# A nanobody against a Mycolicibacterium CAP domain-containing protein

Target sequence: MFVVPAAADAAPEVAQAVSAAREGASCGPLKYNPAVEHAADIVNRSTFTFLSHTSENVPIDEPHPVAVTRDLGIDADKVMSLQGAGQDEGKAIKGLLIQGRDAIPDCSYTDFGVSHLYESASGYHLVVAVLVGK

Starting nanobody, numbered sequentially along the chain: QVQLQESGGGLVQAGGSLRLSCAASGYTFSINVMGWYRQAPGKEREFVAAIRSNGNTFYADSVKGRFTISRDNAKNTVYLQMNSLKPEDTAVYYCAALSLLRFARFYWGQGTQVTVSS

Backbone model:
Amino acid sequence: MFVVPAAADAAPEVAQAVSAAREGASCGPLKYNPAVEHAADIVNRSTFTFLSHTSENVPIDEPHPVAVTRDLGIDADKVMSLQGAGQDEGKAIKGLLIQGRDAIPDCSYTDFGVSHLYESASGYHLVVAVLVGK
Amino acid sequence: QVQLQESGGGLVQAGGSLRLSCAASGYTFSINVMGWYRQAPGKEREFVAAIRSNGNTFYADSVKGRFTISRDNAKNTVYLQMNSLKPEDTAVYYCAALSLLRFARFYWGQGTQVTVSS
């Protein structure tokens, strides 16, 4: 039986990888946050649109993660955006984890959300994790 | 990292032509898309044209038929041939690139001025 996702949590492998990388820290786990997931998706879709050029609304600038979270009403003093790309999901996740090697175990971050998009014309998987804290 | 350098801007009369160049240096093998954006005084930056590493091209409706983007892979250089120029094409033209090596990264040039007089 196929389960149809009803929410924007369609990136379980990315979320699991970030959570696993957090296990090495002296603090508790990052809490998954659907509002932060929305921020991650906004960042990821900007890259996707720039890569694909399938829309008349090609992005003007990269979304700044602080501005995105503020516009969504997320109450955070610290925001980090981590991005991975590769021609399979595992490589994209590896890139994200390498970029986030210092941020993911940083105890000042408490919540996170992720996004995964596949751009079929290039064959690229695009993954984002946004981390927030107070 | 990637550095982008634009050249070829200048002053031209309406109906004239200019060819812009954008030379990429550094880790250029990871660049998936290069393109051009422009910003006129008092306006938001807008998309002009882009070319993917596979050669596919894209254009804003306002420049279709007048502008042609092309790429010289040996030189890591992208060109914008601008024909039938109009005063409304006056802007600073910025080269942009998207690199997808291990993670997505955008690069921007410093811009080159194009002025079209009537």

The structures and binding effects described here are a computational model's plausible estimates, and none was measured.

## Mutant 1: N32D and F103P

On this prediction, N32D in CDR1 and F103P in CDR3 would together make binding weaker. Neither the starting nanobody nor the mutant could be placed reliably on the target, so contacts offered no explanation. The starting sequence remained the current lead.

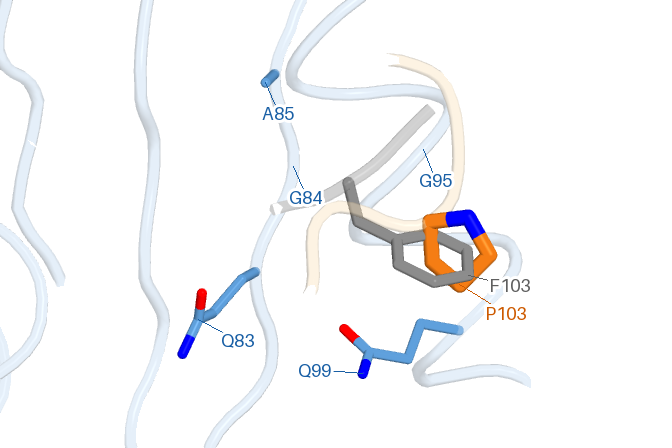
F103P near target Q83, G84, A85, G95 and Q99, with the old side chain gray, the new one orange and target residues blue. Throughout, dashed lines are the polar contacts of just the one model drawn; the discussion ignores those that don't recur across predictions.

## Mutant 2: F58Y

Carrying F58Y in CDR2, the modelled complex appeared about as stable as that of the current lead. The tyrosine lay against target H53, but its added hydroxyl showed no hydrogen bond to the target. The mutation was not kept.

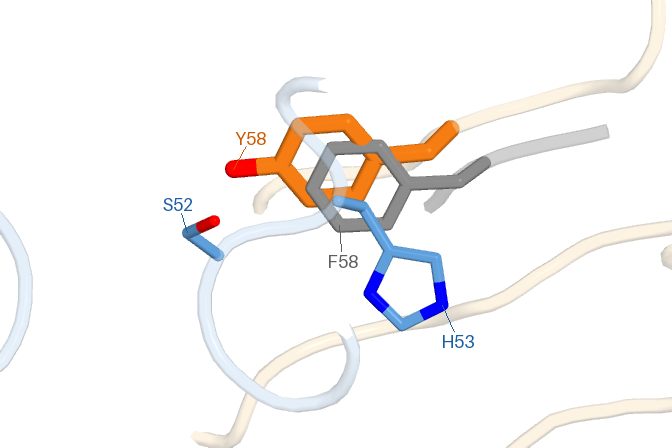
F58Y beside target S52 and H53.

## Mutant 3: L100M and A104P

The model suggested that L100M and A104P, both in CDR3, raised affinity for the target. Where the placement had been uncertain, M100 now nestled against target A85, Y124 and L126, and P104 against target T47, Q83 and G84.

A flexible methionine can adapt to an uneven hydrophobic surface, while proline restricts a loop's backbone and offers a compact ring for packing. Either could have contributed, and the pair became part of the current lead.

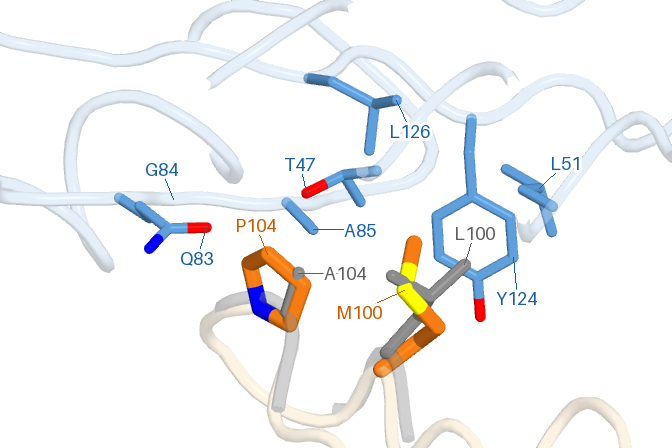
L100M and A104P among target T47, L51, Q83, G84, A85, Y124 and L126.

## Mutant 4: V33T and N56I

V33T in CDR1 and N56I in CDR2 were predicted to make binding much weaker. V33 had only grazed target L51 and H53, N56 had made no lasting contact, and the mutant had no dependable bound position. Threonine's hydroxyl may have been unwelcome beside a leucine, but such sparse contacts did not explain so large a loss. Both mutations were dropped.

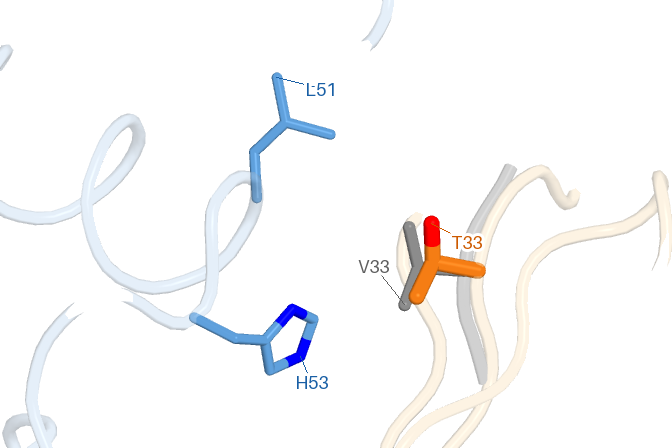
V33T near target L51 and H53, with the mutant laid onto the earlier design's pose.

## Mutant 5: L98I and F106Y

With L98I and F106Y in CDR3, the predicted complex appeared less stable than that of the current lead. L98 had rested on target F50 and L51, and F106 on target T47, F50 and E62, whereas the mutant could not be docked with certainty. Isoleucine's earlier branching or tyrosine's extra hydroxyl may have disturbed the fit around F50. Neither was retained.

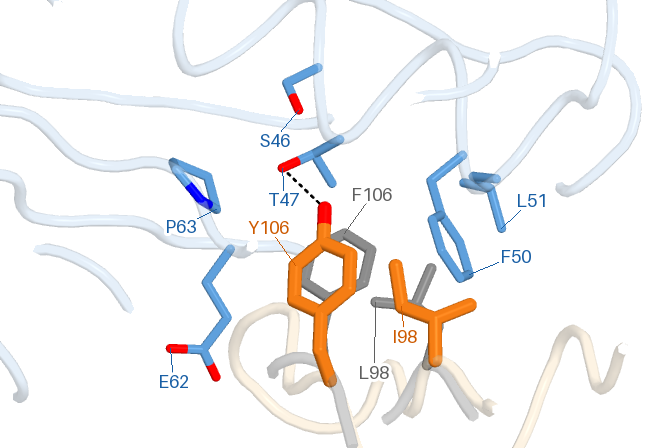
F106Y and L98I with target S46, T47, F50, L51, E62 and P63.

## Mutant 6: F58Y and F106R

The model suggested that F58Y and F106R left affinity far higher than before. Position 58 touched target H53 with either ring. R106 gave up the phenylalanine's contact with target T47 but still lay along F50 and E62, and it hydrogen-bonded to the S46 side chain and the backbone of S46, P59 and I60. Elsewhere, nanobody F47 reached target V58, and nanobody A96 left target F50.

Arginine combines a stalk suited to packing with a flat guanidinium group that donates hydrogen bonds in several directions. Since F58Y alone had been neutral earlier, arginine was the likelier source of the gain. Both mutations entered the current lead.

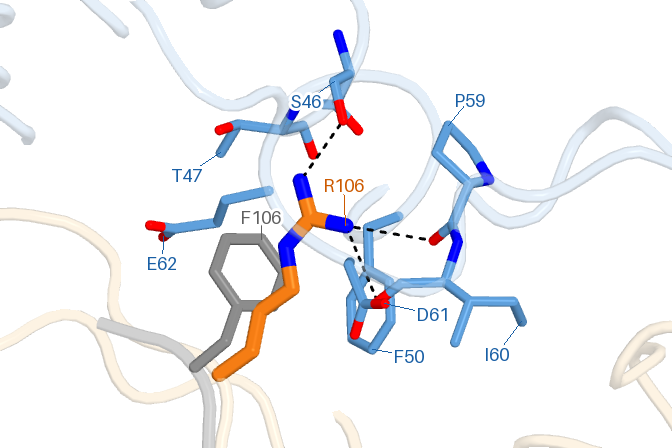
F106R among target S46, T47, F50, P59, I60, D61 and E62.

## Mutant 7: F103W and R106P

On this prediction, F103W and R106P would weaken binding sharply. W103 pressed against target Q83, G84, G95 and Q99, a surface that F103 had at most brushed. P106, however, lost all of arginine's hydrogen bonds and only skimmed target E62, while nanobody F47 lost target V58. Any benefit from the larger ring was probably outweighed by proline's inability to donate hydrogen bonds. The current lead stood.

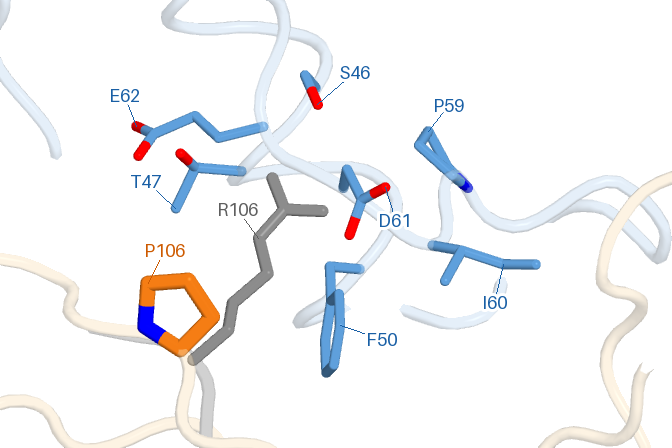
R106P with target S46, T47, F50, P59, I60, D61 and E62.

## Mutant 8: M100E

Carrying M100E, the modelled complex appeared far less stable. Methionine had sat among target L51, A85, Y124 and L126, but glutamate held no persistent contact. Nanobody Y37 also lost target F50 and I60, and nanobody F47 lost V58, although neighboring CDR3 residues picked up other contacts.

A carboxylate is costly to strip of water, and this largely nonpolar patch presumably offered nothing in return. M100 was retained.

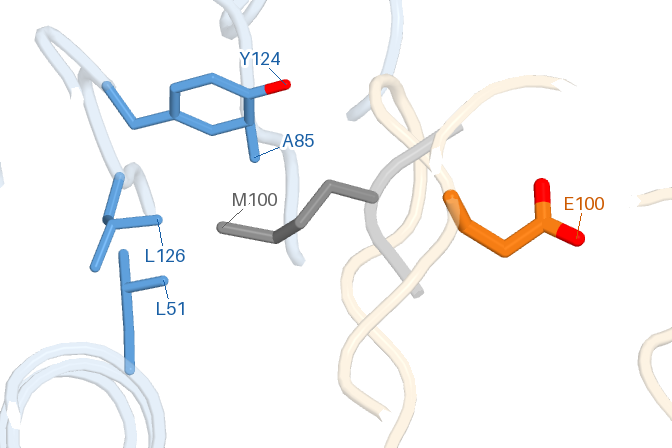
M100E beside target L51, A85, Y124 and L126.

## Mutant 9: R52Y and R106K

The model suggested that R52Y in CDR2, together with R106K, lowered affinity greatly. Y52 exchanged a salt bridge with target E119 for contact with H53 and a hydrogen bond to the L51 backbone. K106 still met target F50, hydrogen-bonded to S46 and formed a salt bridge with E62, but lost the bonds to the target backbone. Nanobody M100 and W108 also lost target L126 and I60, respectively.

Positive charge at position 106 may thus have been insufficient, although the change at position 52 could also have caused the loss. Both arginines stayed.

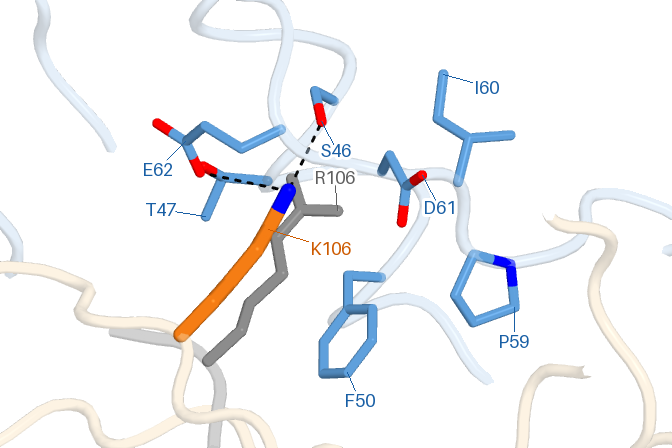
R106K among target S46, T47, F50, P59, I60, D61 and E62.

## Mutant 10: N32E

On this prediction, N32E would make binding stronger. Asparagine had simply leaned on target Y124; glutamate kept that contact and added a hydrogen bond to it. Nanobody V33 and R52 also settled against target L51.

The longer side chain probably brought an acceptor within reach of the tyrosine hydroxyl. Unlike at position 100, a carboxylate here had a partner. The shorter aspartate had been tried only alongside F103P, so it gave no clean comparison. N32E joined the current lead.

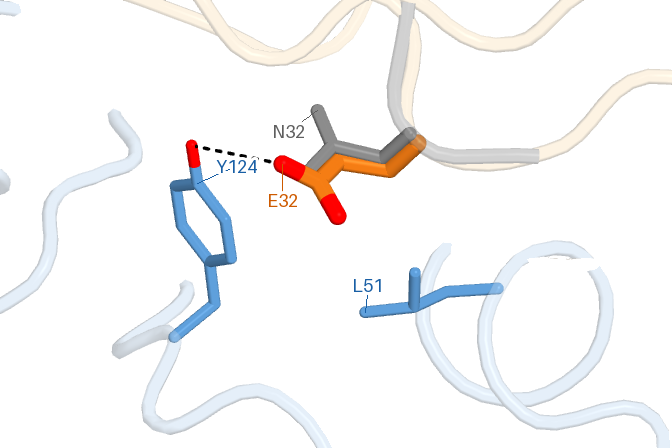
N32E near target L51 and Y124.

## Mutant 11: P104V and R106W

With P104V and R106W, the predicted complex appeared much less stable than that of the current lead. No reliable placement remained to show either proline's former contacts with target T47, Q83 and G84 or arginine's hydrogen bonds. Valine may have loosened the loop, and a bulky indole could hardly have reproduced the guanidinium's bonding. The pair was discarded.

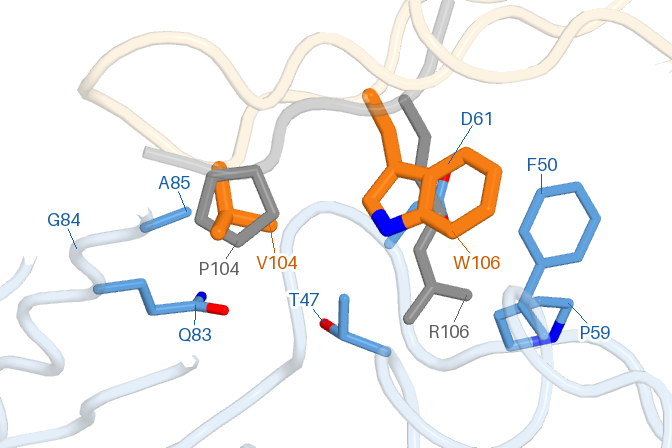
R106W and P104V with target T47, F50, P59, D61, Q83, G84 and A85.

## Mutant 12: Y58F

The model suggested that the reversion Y58F left affinity about where it was. Both rings rested on target H53, again implying that the hydroxyl contributed little. The current lead kept Y58.

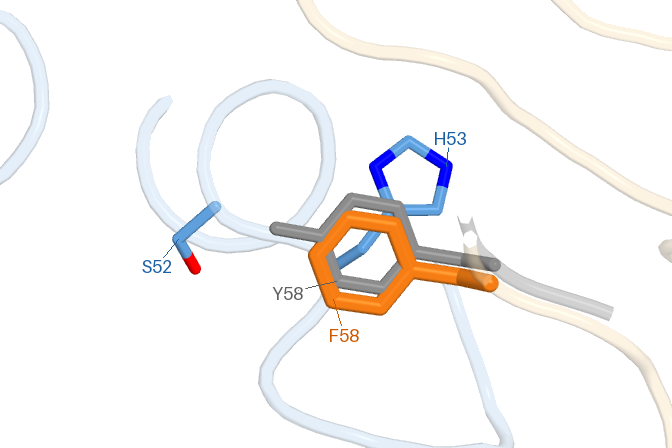
Y58F beside target S52 and H53.

## Mutant 13: F103K and R106T

F103K and R106T were predicted to make binding far weaker. K103 touched target Q83 as phenylalanine had, but T106 retained only target F50. Contacts shifted elsewhere too, with nanobody M100 losing target A85 and P104 losing Q83. Threonine, though polar, was probably too short to span the groups that arginine had bound. Neither mutation was carried forward.

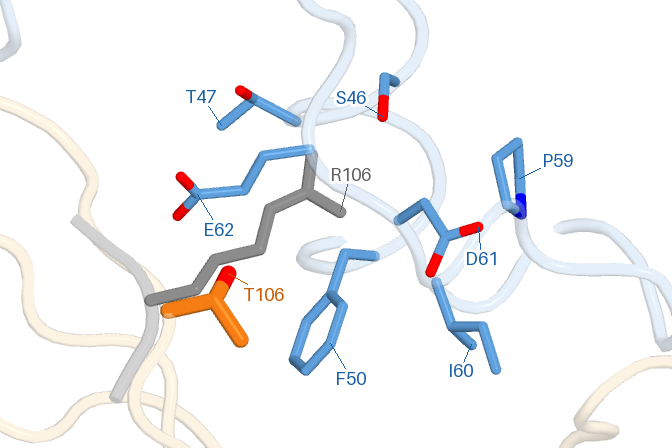
R106T with target S46, T47, F50, P59, I60, D61 and E62.

## Mutant 14: F103T and R106I

Carrying F103T and R106I, the computed complex appeared far less stable. T103 stayed against target Q83 and gained a hydrogen bond to its backbone, while I106 kept only the contact with target F50. Hydrophobic packing alone seemed a poor substitute for arginine's polar network, and the current lead was unchanged.

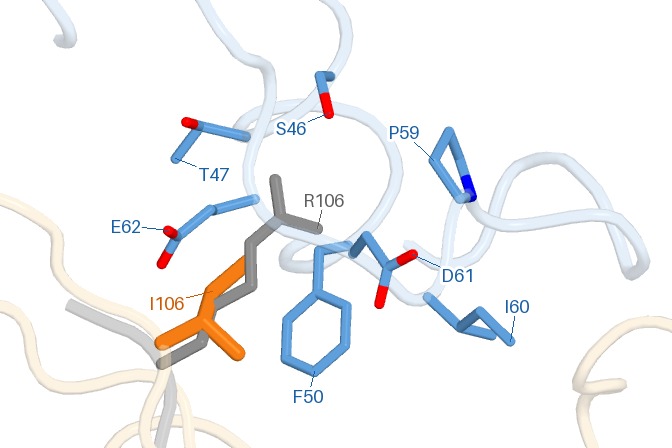
R106I with target S46, T47, F50, P59, I60, D61 and E62.

## Mutant 15: R106H

The model suggested that R106H left affinity much lower than before. Histidine preserved the contacts with target F50 and E62 but made none of the hydrogen bonds to S46, P59 or I60. Nanobody Y37 also shifted from target I60 to V58.

This single mutation isolated the importance of R106, which was kept. Because the local packing survived, the loss pointed to arginine's reach and hydrogen bonding.

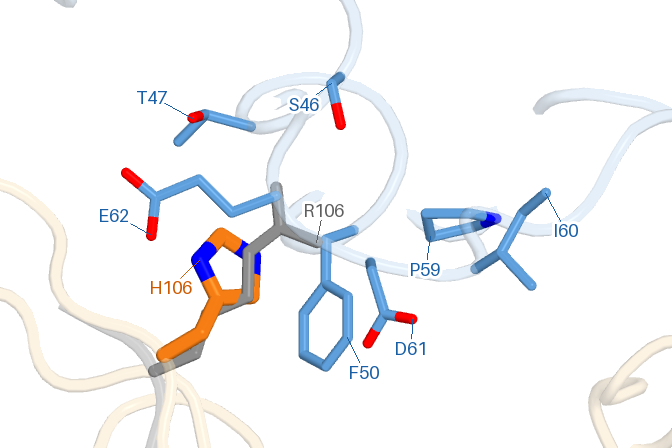
R106H among target S46, T47, F50, P59, I60, D61 and E62.

## Mutant 16: F103H

On this prediction, F103H would make binding essentially no different. Phenylalanine had rested on target Q83, whereas histidine only brushed Q83, G84, A85 and Q99. That packing apparently mattered little, consistent with position 106 driving the losses in the double mutants that changed both sites. F103 remained.

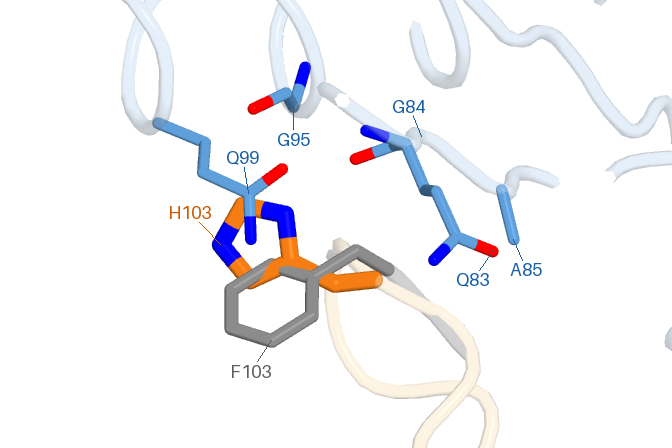
F103H near target Q83, G84, A85, G95 and Q99.

## Mutant 17: L98M

With L98M, the modelled complex appeared about as stable as that of the current lead. Methionine kept leucine's contacts with target F50 and L51 and added T47. Nanobody V33 gained target F50, while M100 lost A85. Either hydrophobic side chain seemed to serve, and L98 stayed.

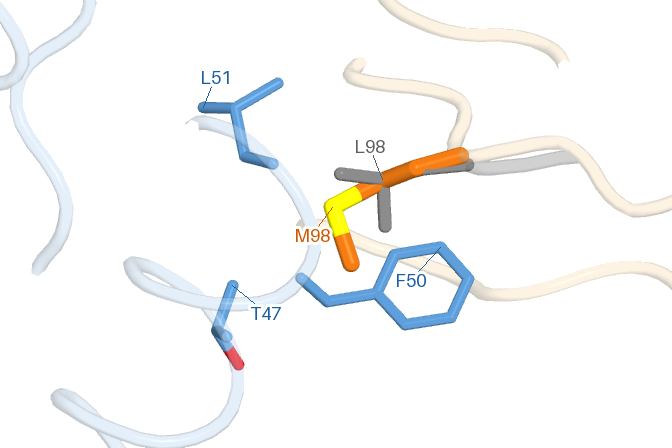
L98M beside target T47, F50 and L51.

## The resulting design

Mutant 10 was the best design overall, carrying N32E, F58Y, L100M, A104P and F106R. It had a confidently modelled interface and was predicted to bind far better than the starting nanobody.

Final sequence: QVQLQESGGGLVQAGGSLRLSCAASGYTFSIEVMGWYRQAPGKEREFVAAIRSNGNTYYADSVKGRFTISRDNAKNTVYLQMNSLKPEDTAVYYCAALSMLRFPRRYWGQGTQVTVSS

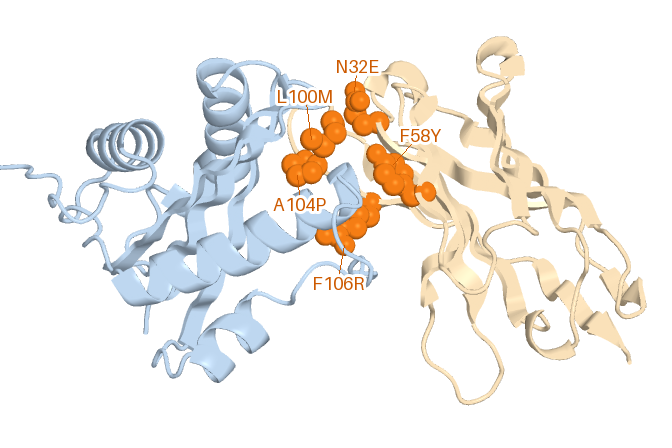
The whole final complex, with the target pale blue, the nanobody pale orange and side chains that differ from the start as orange spheres.

## What the target wants from a binder

Above all, the predictions favored arginine at nanobody position 106, lying along target F50 and E62 and hydrogen-bonding to S46, P59 and I60. They also favored glutamate at 32 to engage target Y124 and, as a pair, methionine at 100 against target A85, Y124 and L126 with proline at 104 against T47, Q83 and G84.

Around these, leucine or methionine at 98 covered target F50 and L51, and phenylalanine or tyrosine at 58 covered H53. Nanobody R52 paired with target E119, and framework residues Y37, R45 and W108 gathered at target I60, though none of these was tested alone. Position 103 accepted histidine as readily as phenylalanine.

The predictions argued against replacing R106, placing a carboxylate at position 100, or combining V33T with N56I or L98I with F106Y. They favored nonpolar side chains on the target's hydrophobic patches, and polar ones long enough to reach their hydrogen-bond partners.